# Antibody substitutions against a bacterial AMP-binding enzyme

The target was a bacterial AMP-binding enzyme, possibly a single domain of it: GPFDVESALIEHPAVIEAAVIGKPDPERTELVKAFVVLQPQFRADAALAEELKQHVRKRLSAHAYPREVEFVDELPKTPSGKIQRFLLRNQEIAKAQAGVN

The starting antibody Fv, its heavy (HC) and light (LC) chains each numbered sequentially, was: VH: EVQLVESGGGLVQPGGSLRLSCAASGFDIRYSAMHWVRQAPGKGLEWVASIVAISGRTSYADSVKGRFTISADTSKNTAYLQMNSLRAEDTAVYYCARLAPVKRGYLGYDYWGQGTLVTVSS VL: DIQMTQSPSSLSASVGDRVTITCRASQSIRKWLAWYQQKPGKAPKLLIYSADTLQSGVPSRFSGSRSGTDFTLTISSLQPEDFATYYCQQEYNLPFTFGQGTKVEIK

Modelled complex:
């Protein structure tokens, strides 16, 4: 599940926190997408994104690892500090709908 | 209970080589970033190299690139610094240090070893 | 590379004095600054991380603050055991860089 993917991502020293969602995809119905907040000394680039994907794939399975990794400065949270994954999912749905428009 | 113990320092002539070891206990280095920091006698602190042991990602200070190699052996819970083509300016106490685990946020170097002296002199 | 300029290079103070040490970064490092204490013959010890967060086990007389790229370590009431050299370090970008140090001597 997505929490297993989040837990594997957090094992990597570059990752401060992570949120994993299923986003809509025409070919697969849903894709696993991760939103990752990095420690500052690590560069948010394709090489690190691939490194994180391969780490999760090795730790879990080919079906569990994220197909997309987006680096963000912060994750949306409630006042109590809980990550609001539904906001991330809604943003992805809106992006997909805007592309159709 | 976290401990880091450096070894391998000593006297070496310019152009020589040494390998430093940093034996860790009380945590698994696989899930940490391990760093070497040196201090020349009577001088300040200088970052040397780092490794993310789980992936093998390394970084080096410009002053040591091409001459030093950081590595890790997770089965021995030990990080290493191979120092080649040593110069007089490499003379320093070499410390290994751990960046704090990510789950607790960014905590700087929360644990250091005692240091090992490297002297490069003819 | 990010340069860390620390001042003063040394100071003498009496037990009980309030001591401040400053560190300036050559560019923004956000909150990613740590302070270390080093006594002769010993490894550095982490005092403050993330500019103002006190490391566990460090006495509450130590505090850190940030104003833009200027960072301050304060010892509210100097004790004899605080005789040491203090270093700031940015942890925002590699290479990690340190200030040149401030030696604090007790009168």
């Amino acid at each position: 599940g997505p929490f297993d993917v989040e837990s594997a991502l957090i094992e990597h020293p570059a990752v401060i926190e992570a949120a994993v969602i299923g986003k809509p995809d025409p070919e697969r119905t849903e894709l696993v997408k991760a939103f990752v907040v990095l420690q500052p000394q690590f560069r948010a680039d394709a090489a690190l994104a691939e490194e994180l994907k391969q780490h999760v794939r090795k730790r879990l399975s080919a079906h569990a690892y994220p197909r997309e990794v987006e680096f963000v400065d912060e994750l949306p949270k409630t006042p109590s500090g809980k990550i609001q994954r539904f906001l991330l999912r809604n943003q992805e749905i809106a992006k997909a709908q805007a592309g159709v428009n | 209970e976290v401990q880091l113990v450096e070894s391998g320092g000593g006297l070496v002539q310019p152009g020589g080589s040494l390998r430093l070891s940093c034996a860790a206990s009380g945590f698994d280095i696989r899930y940490s970033a391990m760093h070497w920091v040196r201090q020349a006698p009577g001088k300040g602190l200088e970052w040397v190299a780092s490794i993310v042991a789980i992936s093998g990602r390394t970084s080096y200070a410009d002053s040591v690139k091409g001459r030093f190699t950081i590595s890790a052996d997770t089965s021995k819970n030990t990080a290493y610094l191979q120092m080649n083509s040593l110069r007089a300016e490499d003379t320093a106490v070499y410390y290994c240090a751990r960046l704090a685990p990510v789950k607790r946020g960014y905590l700087g170097y929360d644990y250091w070893g005692q240091g090992t002296l490297v002297t490069v002199s003819s | 590379d990010i340069q860390m300029t620390q001042s003063p290079s040394s100071l003498s103070a009496s037990v009980g004095d309030r001591v401040t040490i400053t560190c300036r970064a050559s560019q923004s490092i956000r909150k990613w600054l740590a302070w270390y204490q080093q006594k002769p013959g010993k490894a550095p010890k982490l005092l403050i991380y993330s500019a103002d967060t006190l490391q566990s086990g460090v006495p509450s007389r130590f505090s850190g603050s940030r104003s833009g790229t200027d960072f301050t370590l304060t010892i509210s009431s100097l004790q004899p055991e605080d005789f040491a050299t203090y270093y700031c370090q940015q942890e925002y970008n590699l290479p990690f860089t340190f200030g040149q140090g401030t030696k604090v001597e007790i009168k």

All structures and binding changes described here were predicted by computation, not observed in experiments.

## Round 1: HC tyrosine 106 to arginine, LC asparagine 93 to tyrosine

In the starting design, the first template, HC Tyr106 grazed target Gln39 and LC Asn93 hydrogen-bonded to target Arg43. Replacing both was predicted to impair binding severely. The complex could not be modelled reliably, so neither substitution could be singled out, and the template was kept.

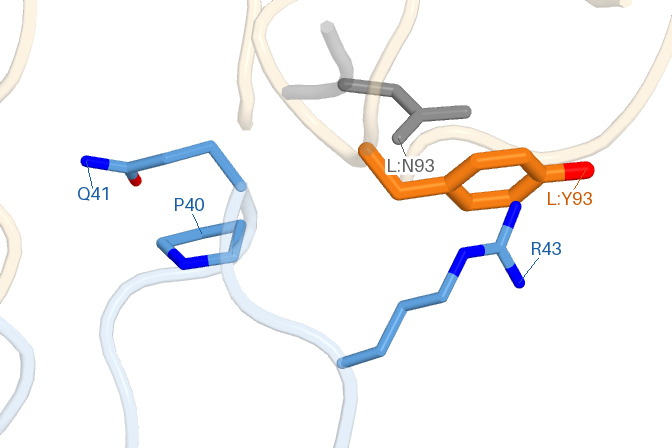
LC asparagine 93 to tyrosine, with the old side chain gray, the new one orange, and target Pro40, Gln41 and Arg43 blue. Each close-up shows one of several predicted models, with close polar atoms joined by dashes; the description keeps to bonds found in a majority of the models.

## Round 2: HC valine 52 to isoleucine, proline 101 to leucine, tyrosine 106 to arginine

HC Val52 rested against target Pro13 and Phe42, HC Pro101 had no lasting contact, and HC Tyr106 brushed target Gln39. The variant was a far poorer predicted binder, with no dependable placement on the target. Arginine at HC 106 had now featured in two losses, though never alone.

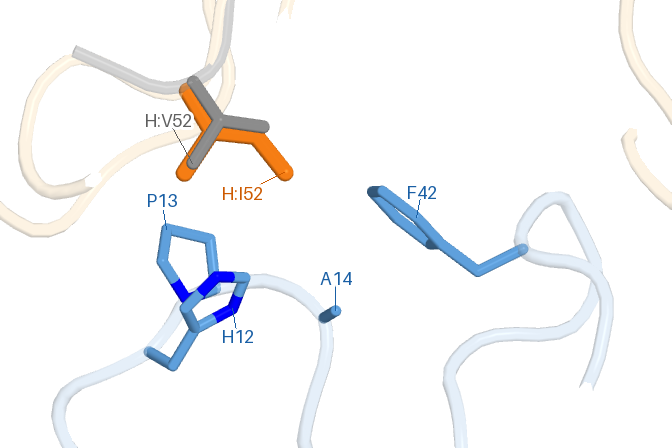
HC valine 52 to isoleucine, beside target Pro13 and Phe42.

## Round 3: HC alanine 33 to leucine, LC leucine 94 to aspartate

HC Ala33 just reached target Pro13, as LC Leu94 did target Gln41. These substitutions were expected to reduce affinity greatly and were dropped. No trustworthy structure emerged, so the cost of burying aspartate's charge remained only a possible explanation.

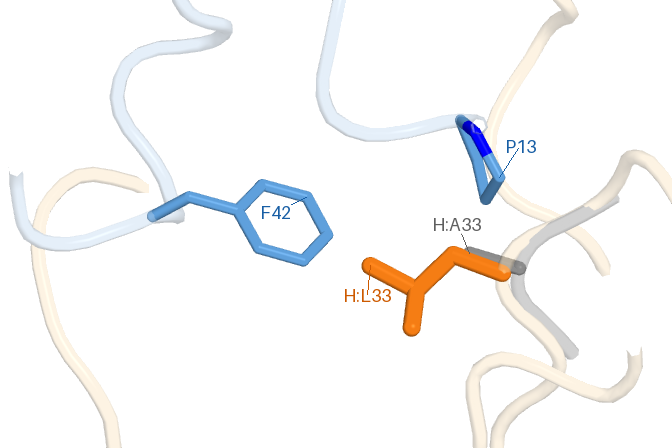
HC alanine 33 to leucine, with target Pro13 and Phe42.

## Round 4: HC tyrosine 106 to glycine, LC phenylalanine 96 to histidine

HC Tyr106 lay at the edge of target Gln39, while LC Phe96 packed against target Gln41. A much poorer predicted binder resulted, and the template stood. Its binding geometry was uncertain; glycine may have loosened CDR-H3, or the smaller, more polar histidine may have packed less well.

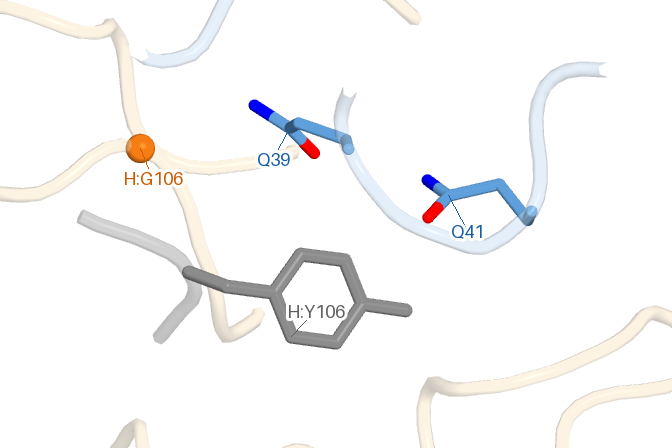
HC tyrosine 106 to glycine, near target Gln39 and Gln41.

## Round 5: HC serine 32 to alanine, valine 102 to proline, glycine 105 to arginine

All three original residues met the target only lightly: HC Ser32 at Pro13, HC Val102 at Ile10, His12, Val15 and Ile16, and HC Gly105 at Gln39. The combination was predicted to improve binding and became the template.

HC Ala32 still only grazed target Pro13, but HC Pro102 packed against it. HC Arg105 lay on target Ile16 and formed a salt bridge with Glu17, despite the target's positive Lys77 nearby. Arginine's reach and charge plausibly helped, although this round did not separate the substitutions.

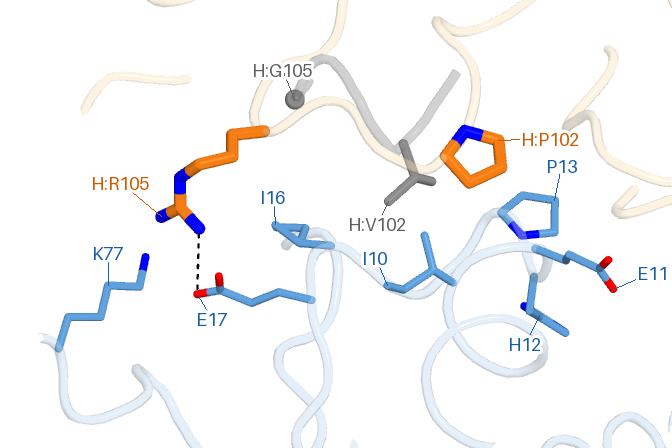
HC valine 102 to proline and glycine 105 to arginine, with target Pro13, Ile16, Glu17 and Lys77.

## Round 6: HC arginine 105 to proline, LC tryptophan 32 to leucine

HC Arg105 engaged target Ile16 and Glu17, and LC Trp32 covered target Pro40. The pair of substitutions was expected to reduce affinity sharply and was discarded. No reliable complex was obtained, but proline cannot form a salt bridge and leucine offers less surface than tryptophan, so either could have mattered.

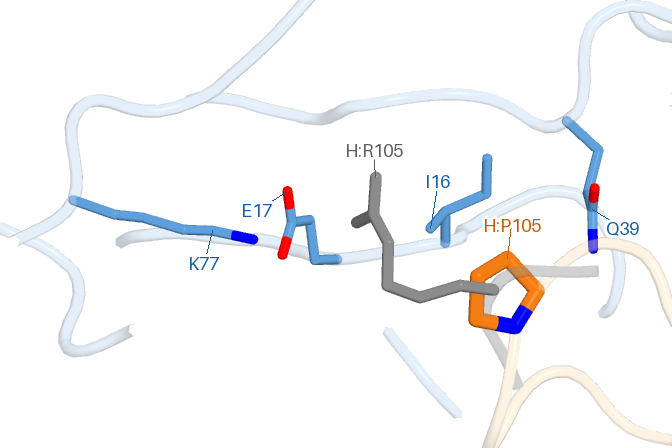
HC arginine 105 to proline, near target Ile16, Glu17, Gln39 and Lys77.

## Round 7: HC proline 102 to tyrosine

HC Pro102 sat against target Pro13. Tyrosine there gave a better predicted binder, which became the template. The new ring packed against target Ile10 and Glu11. As the only substitution, it accounted for the gain, probably by laying a broader surface against the end of that helix.

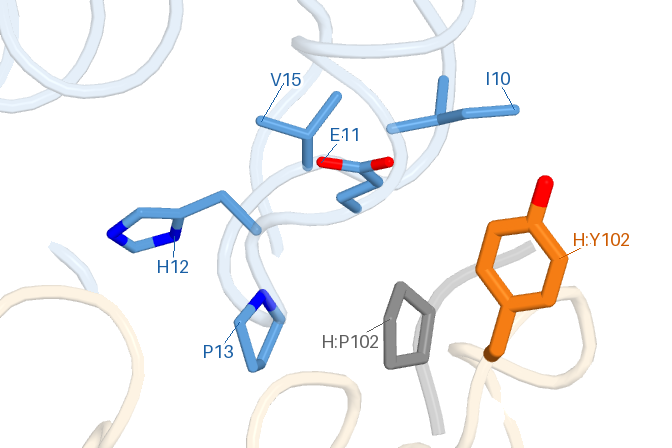
HC proline 102 to tyrosine, with target Ile10, Glu11 and Pro13.

## Round 8: HC alanine 33 to leucine, LC tyrosine 92 to arginine

HC Ala33 skimmed target Pro13. LC Tyr92 packed against target Pro40 and shared a backbone-to-backbone hydrogen bond with target Gln41. Together the substitutions were expected to enhance affinity, and both entered the template.

HC Leu33 now contacted target Pro13 and Phe42, a nonpolar patch apparently suited to a larger aliphatic group. LC Arg92 preserved tyrosine's contacts and added a hydrogen bond to the target's Pro40 backbone, while the HC Arg105 backbone gained one to target Gln39. The same leucine had appeared in round 3, suggesting that LC Asp94 or the earlier template explained that loss.

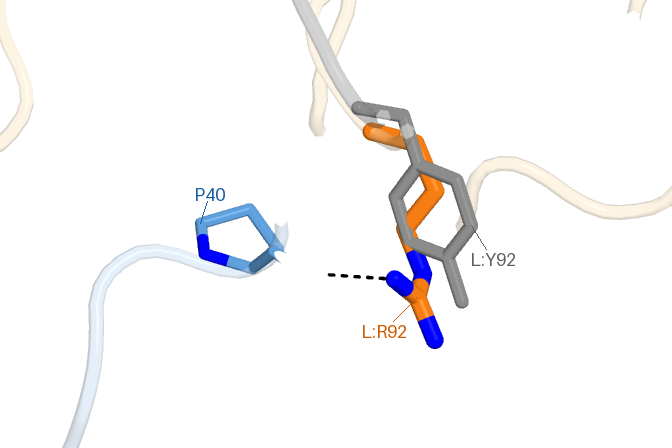
LC tyrosine 92 to arginine, beside target Pro40.

## Round 9: HC proline 101 to leucine, LC glutamate 91 to asparagine, LC phenylalanine 96 to leucine

HC Pro101 had no persistent contact, LC Glu91 brushed target Pro40 and Gln41, and LC Phe96 pressed on that glutamine. This set was predicted to impair binding greatly and was not retained.

HC Leu101 and LC Asn91 touched as little as their predecessors, but LC Leu96 lost target Gln41. HC Arg105, which by now hydrogen-bonded to the backbone of target Ile10, Glu11 and His12 in the template, lost those bonds. The replaced residues may therefore have supported the shape of CDR-H3.

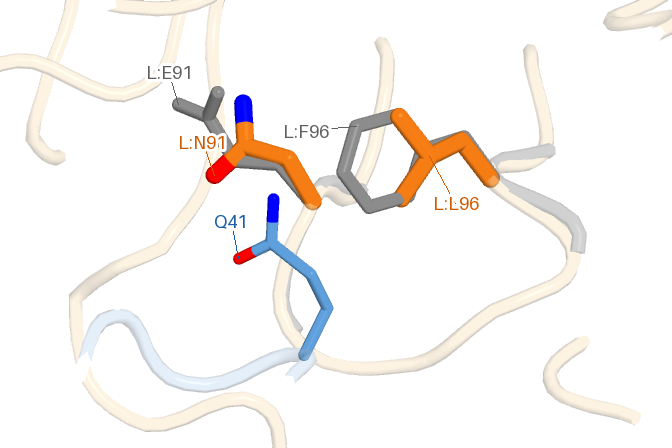
LC glutamate 91 to asparagine and phenylalanine 96 to leucine, with target Gln41.

## Round 10: HC arginine 105 to glycine

HC Arg105 hydrogen-bonded to the target backbone at Ile10, Glu11, His12 and Val15, packed against target Pro13, Val15 and Ile16, and bonded through its own backbone to target Gln39. Restoring glycine alone made a far poorer predicted binder, so arginine stayed.

HC Gly105 scarcely reached target Ile16. Packing also disappeared between HC Tyr102 and target Glu11, and between LC Arg92 and target Pro40. Arginine's guanidinium can donate hydrogen bonds to several carbonyls at once, and here it probably anchored the surrounding interface.

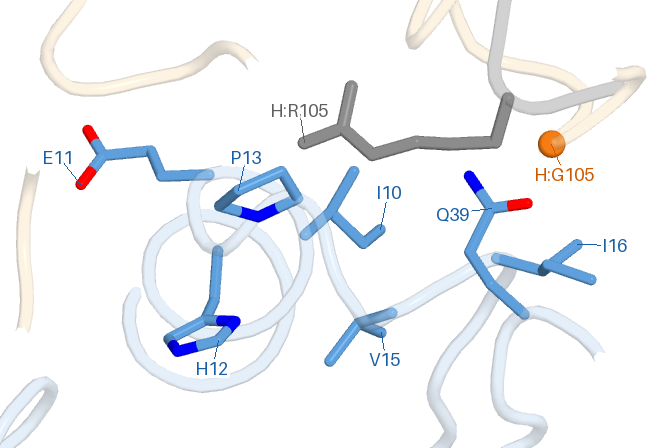
HC arginine 105 to glycine, with target Ile10 through Pro13, Val15, Ile16 and Gln39.

## Round 11: HC arginine 104 to proline, arginine 105 to tyrosine, tyrosine 106 to arginine

HC Arg104 made no consistent contact, HC Arg105 held its network of backbone bonds, and HC Tyr106 now leaned on target Ile16. Changing all three was expected to reduce affinity markedly, leaving the template in place.

HC Tyr105 packed against target Ile16 without the hydrogen bonds, HC Pro104 and Arg106 found no stable partner, and HC Tyr102 lost target Glu11. An arginine one position along apparently could not replace the anchor.

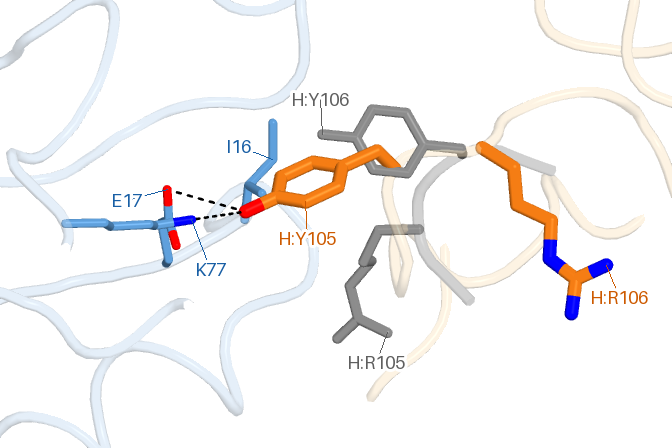
HC arginine 105 to tyrosine and tyrosine 106 to arginine near target Ile16, Glu17 and Lys77, with the old binder superimposed on the new pose.

## Round 12: HC arginine 104 to proline, arginine 105 to tyrosine

These substitutions again replaced the unengaged HC Arg104 and the backbone-binding HC Arg105, but spared HC Tyr106. They were predicted to impair binding severely and were set aside.

HC Pro104 grazed target Ile16, HC Tyr105 had no lasting contact, and HC Tyr102 again lost target Glu11. Keeping HC Tyr106 was thus no rescue. The missing guanidinium was the likely cause, though proline may also have distorted the loop.

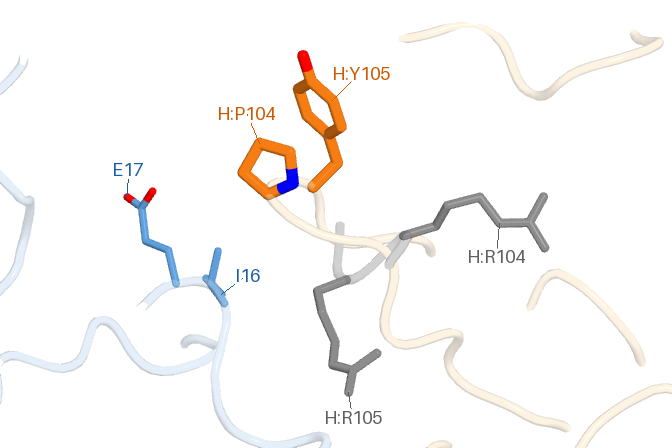
HC arginine 104 to proline and arginine 105 to tyrosine near target Ile16 and Glu17, with the old binder overlaid on the new pose.

## Round 13: LC tryptophan 32 to tyrosine, asparagine 93 to tyrosine

In this template LC Trp32 spanned target Ile16 and Pro40, and LC Asn93 lightly touched target Pro40 and Gln41. The variant was a much poorer predicted binder and went no further.

LC Tyr32 kept only target Pro40, LC Tyr93 had no steady partner, and HC Arg105 lost its bonds to target Ile10, Glu11 and His12. Tryptophan's larger ring system may have been needed to bridge the two target segments.

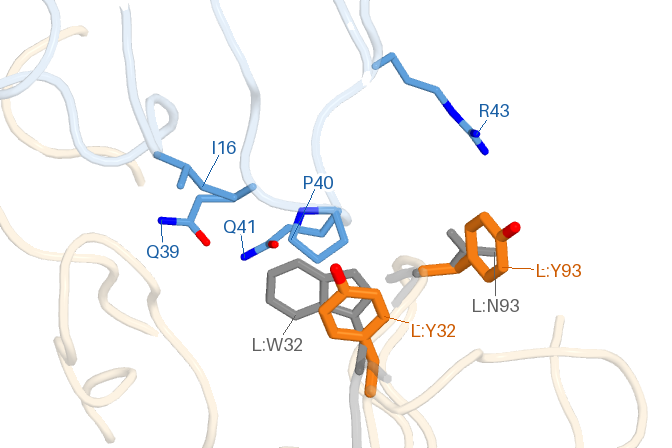
LC tryptophan 32 and asparagine 93, each to tyrosine, with target Ile16, Pro40, Gln41 and Arg43.

## Round 14: HC tyrosine 31 to asparagine, HC arginine 105 to glutamine, LC leucine 94 to asparagine

HC Tyr31 packed against target Glu11, HC Arg105 gripped the neighbouring target backbone, and LC Leu94 rested on target Gln41. The three amides were expected to reduce affinity greatly and were rejected. The bound arrangement was too uncertain to explain why, although glutamine is shorter than arginine and has fewer hydrogen-bond donors.

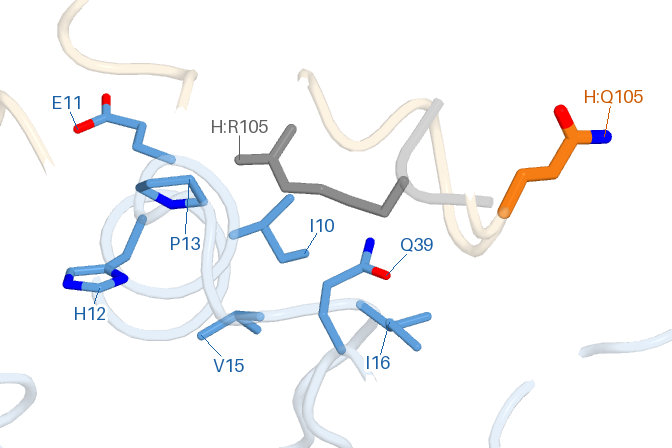
HC arginine 105 to glutamine, beside target Ile10 through Pro13, Val15, Ile16 and Gln39.

## Round 15: LC tryptophan 32 to valine, glutamate 91 to methionine

LC Trp32 lay across target Ile16 and Pro40, while LC Glu91 skirted target Pro40 and Gln41. Their replacement was predicted to impair binding heavily, and the template was unchanged.

LC Val32 retained only target Pro40, and LC Met91 grazed target Gln41. HC Arg57 shifted its packing from target Phe42 to Glu51, HC Tyr102 lost target Glu11, and HC Arg105 lost its bond to target Ile10. The LC substitutions seemed to have altered how the whole Fv sat.

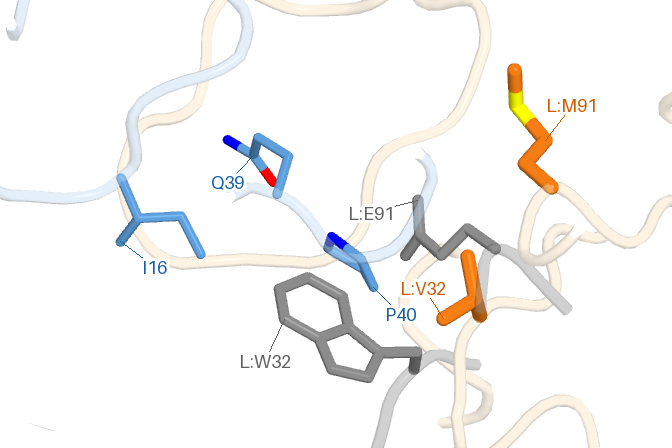
LC tryptophan 32 to valine and glutamate 91 to methionine, with target Ile16, Gln39 and Pro40.

## The final design and what the predictions favored

The round 8 template was the best design, a far better predicted binder than the start. It carried HC Ala32, Leu33, Tyr102 and Arg105, together with LC Arg92.

Its sequence was: VH: EVQLVESGGGLVQPGGSLRLSCAASGFDIRYALMHWVRQAPGKGLEWVASIVAISGRTSYADSVKGRFTISADTSKNTAYLQMNSLRAEDTAVYYCARLAPYKRRYLGYDYWGQGTLVTVSS VL: DIQMTQSPSSLSASVGDRVTITCRASQSIRKWLAWYQQKPGKAPKLLIYSADTLQSGVPSRFSGSRSGTDFTLTISSLQPEDFATYYCQQERNLPFTFGQGTKVEIK

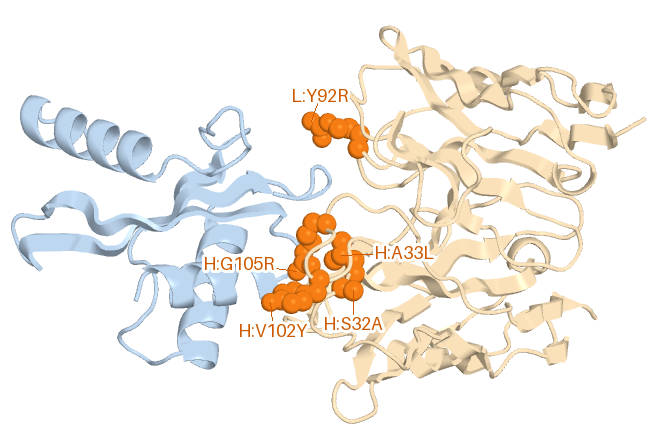
The final complex, with the target pale blue, the binder pale orange and side chains differing from the start as orange spheres.

The predictions most clearly favored arginine at HC 105, bonding to the target backbone at Ile10, Glu11, His12 and Val15, and tyrosine at HC 102, which shared target Glu11 with HC Tyr31. Other preferences rested on combined substitutions or contacts alone. Aliphatic HC Leu33 and Val52 covered target Pro13 and Phe42, HC Ile54 met target His12 and His55, and HC Ser55 and Arg57 gave target Glu51 a hydrogen bond and a salt bridge. Aromatic HC Tyr106 and LC Trp32 covered target Ile16, LC Trp32 and Arg92 held target Pro40, and nonpolar LC Leu94 and Phe96 packed against target Gln41.

The predictions disfavored every variant that replaced HC Arg105, shrank LC Trp32 or Phe96, removed HC Tyr106, or made LC 94 polar. Variants altering HC Pro101 or LC Glu91 also fared poorly, so sparse target contact was no assurance that a position could safely be changed.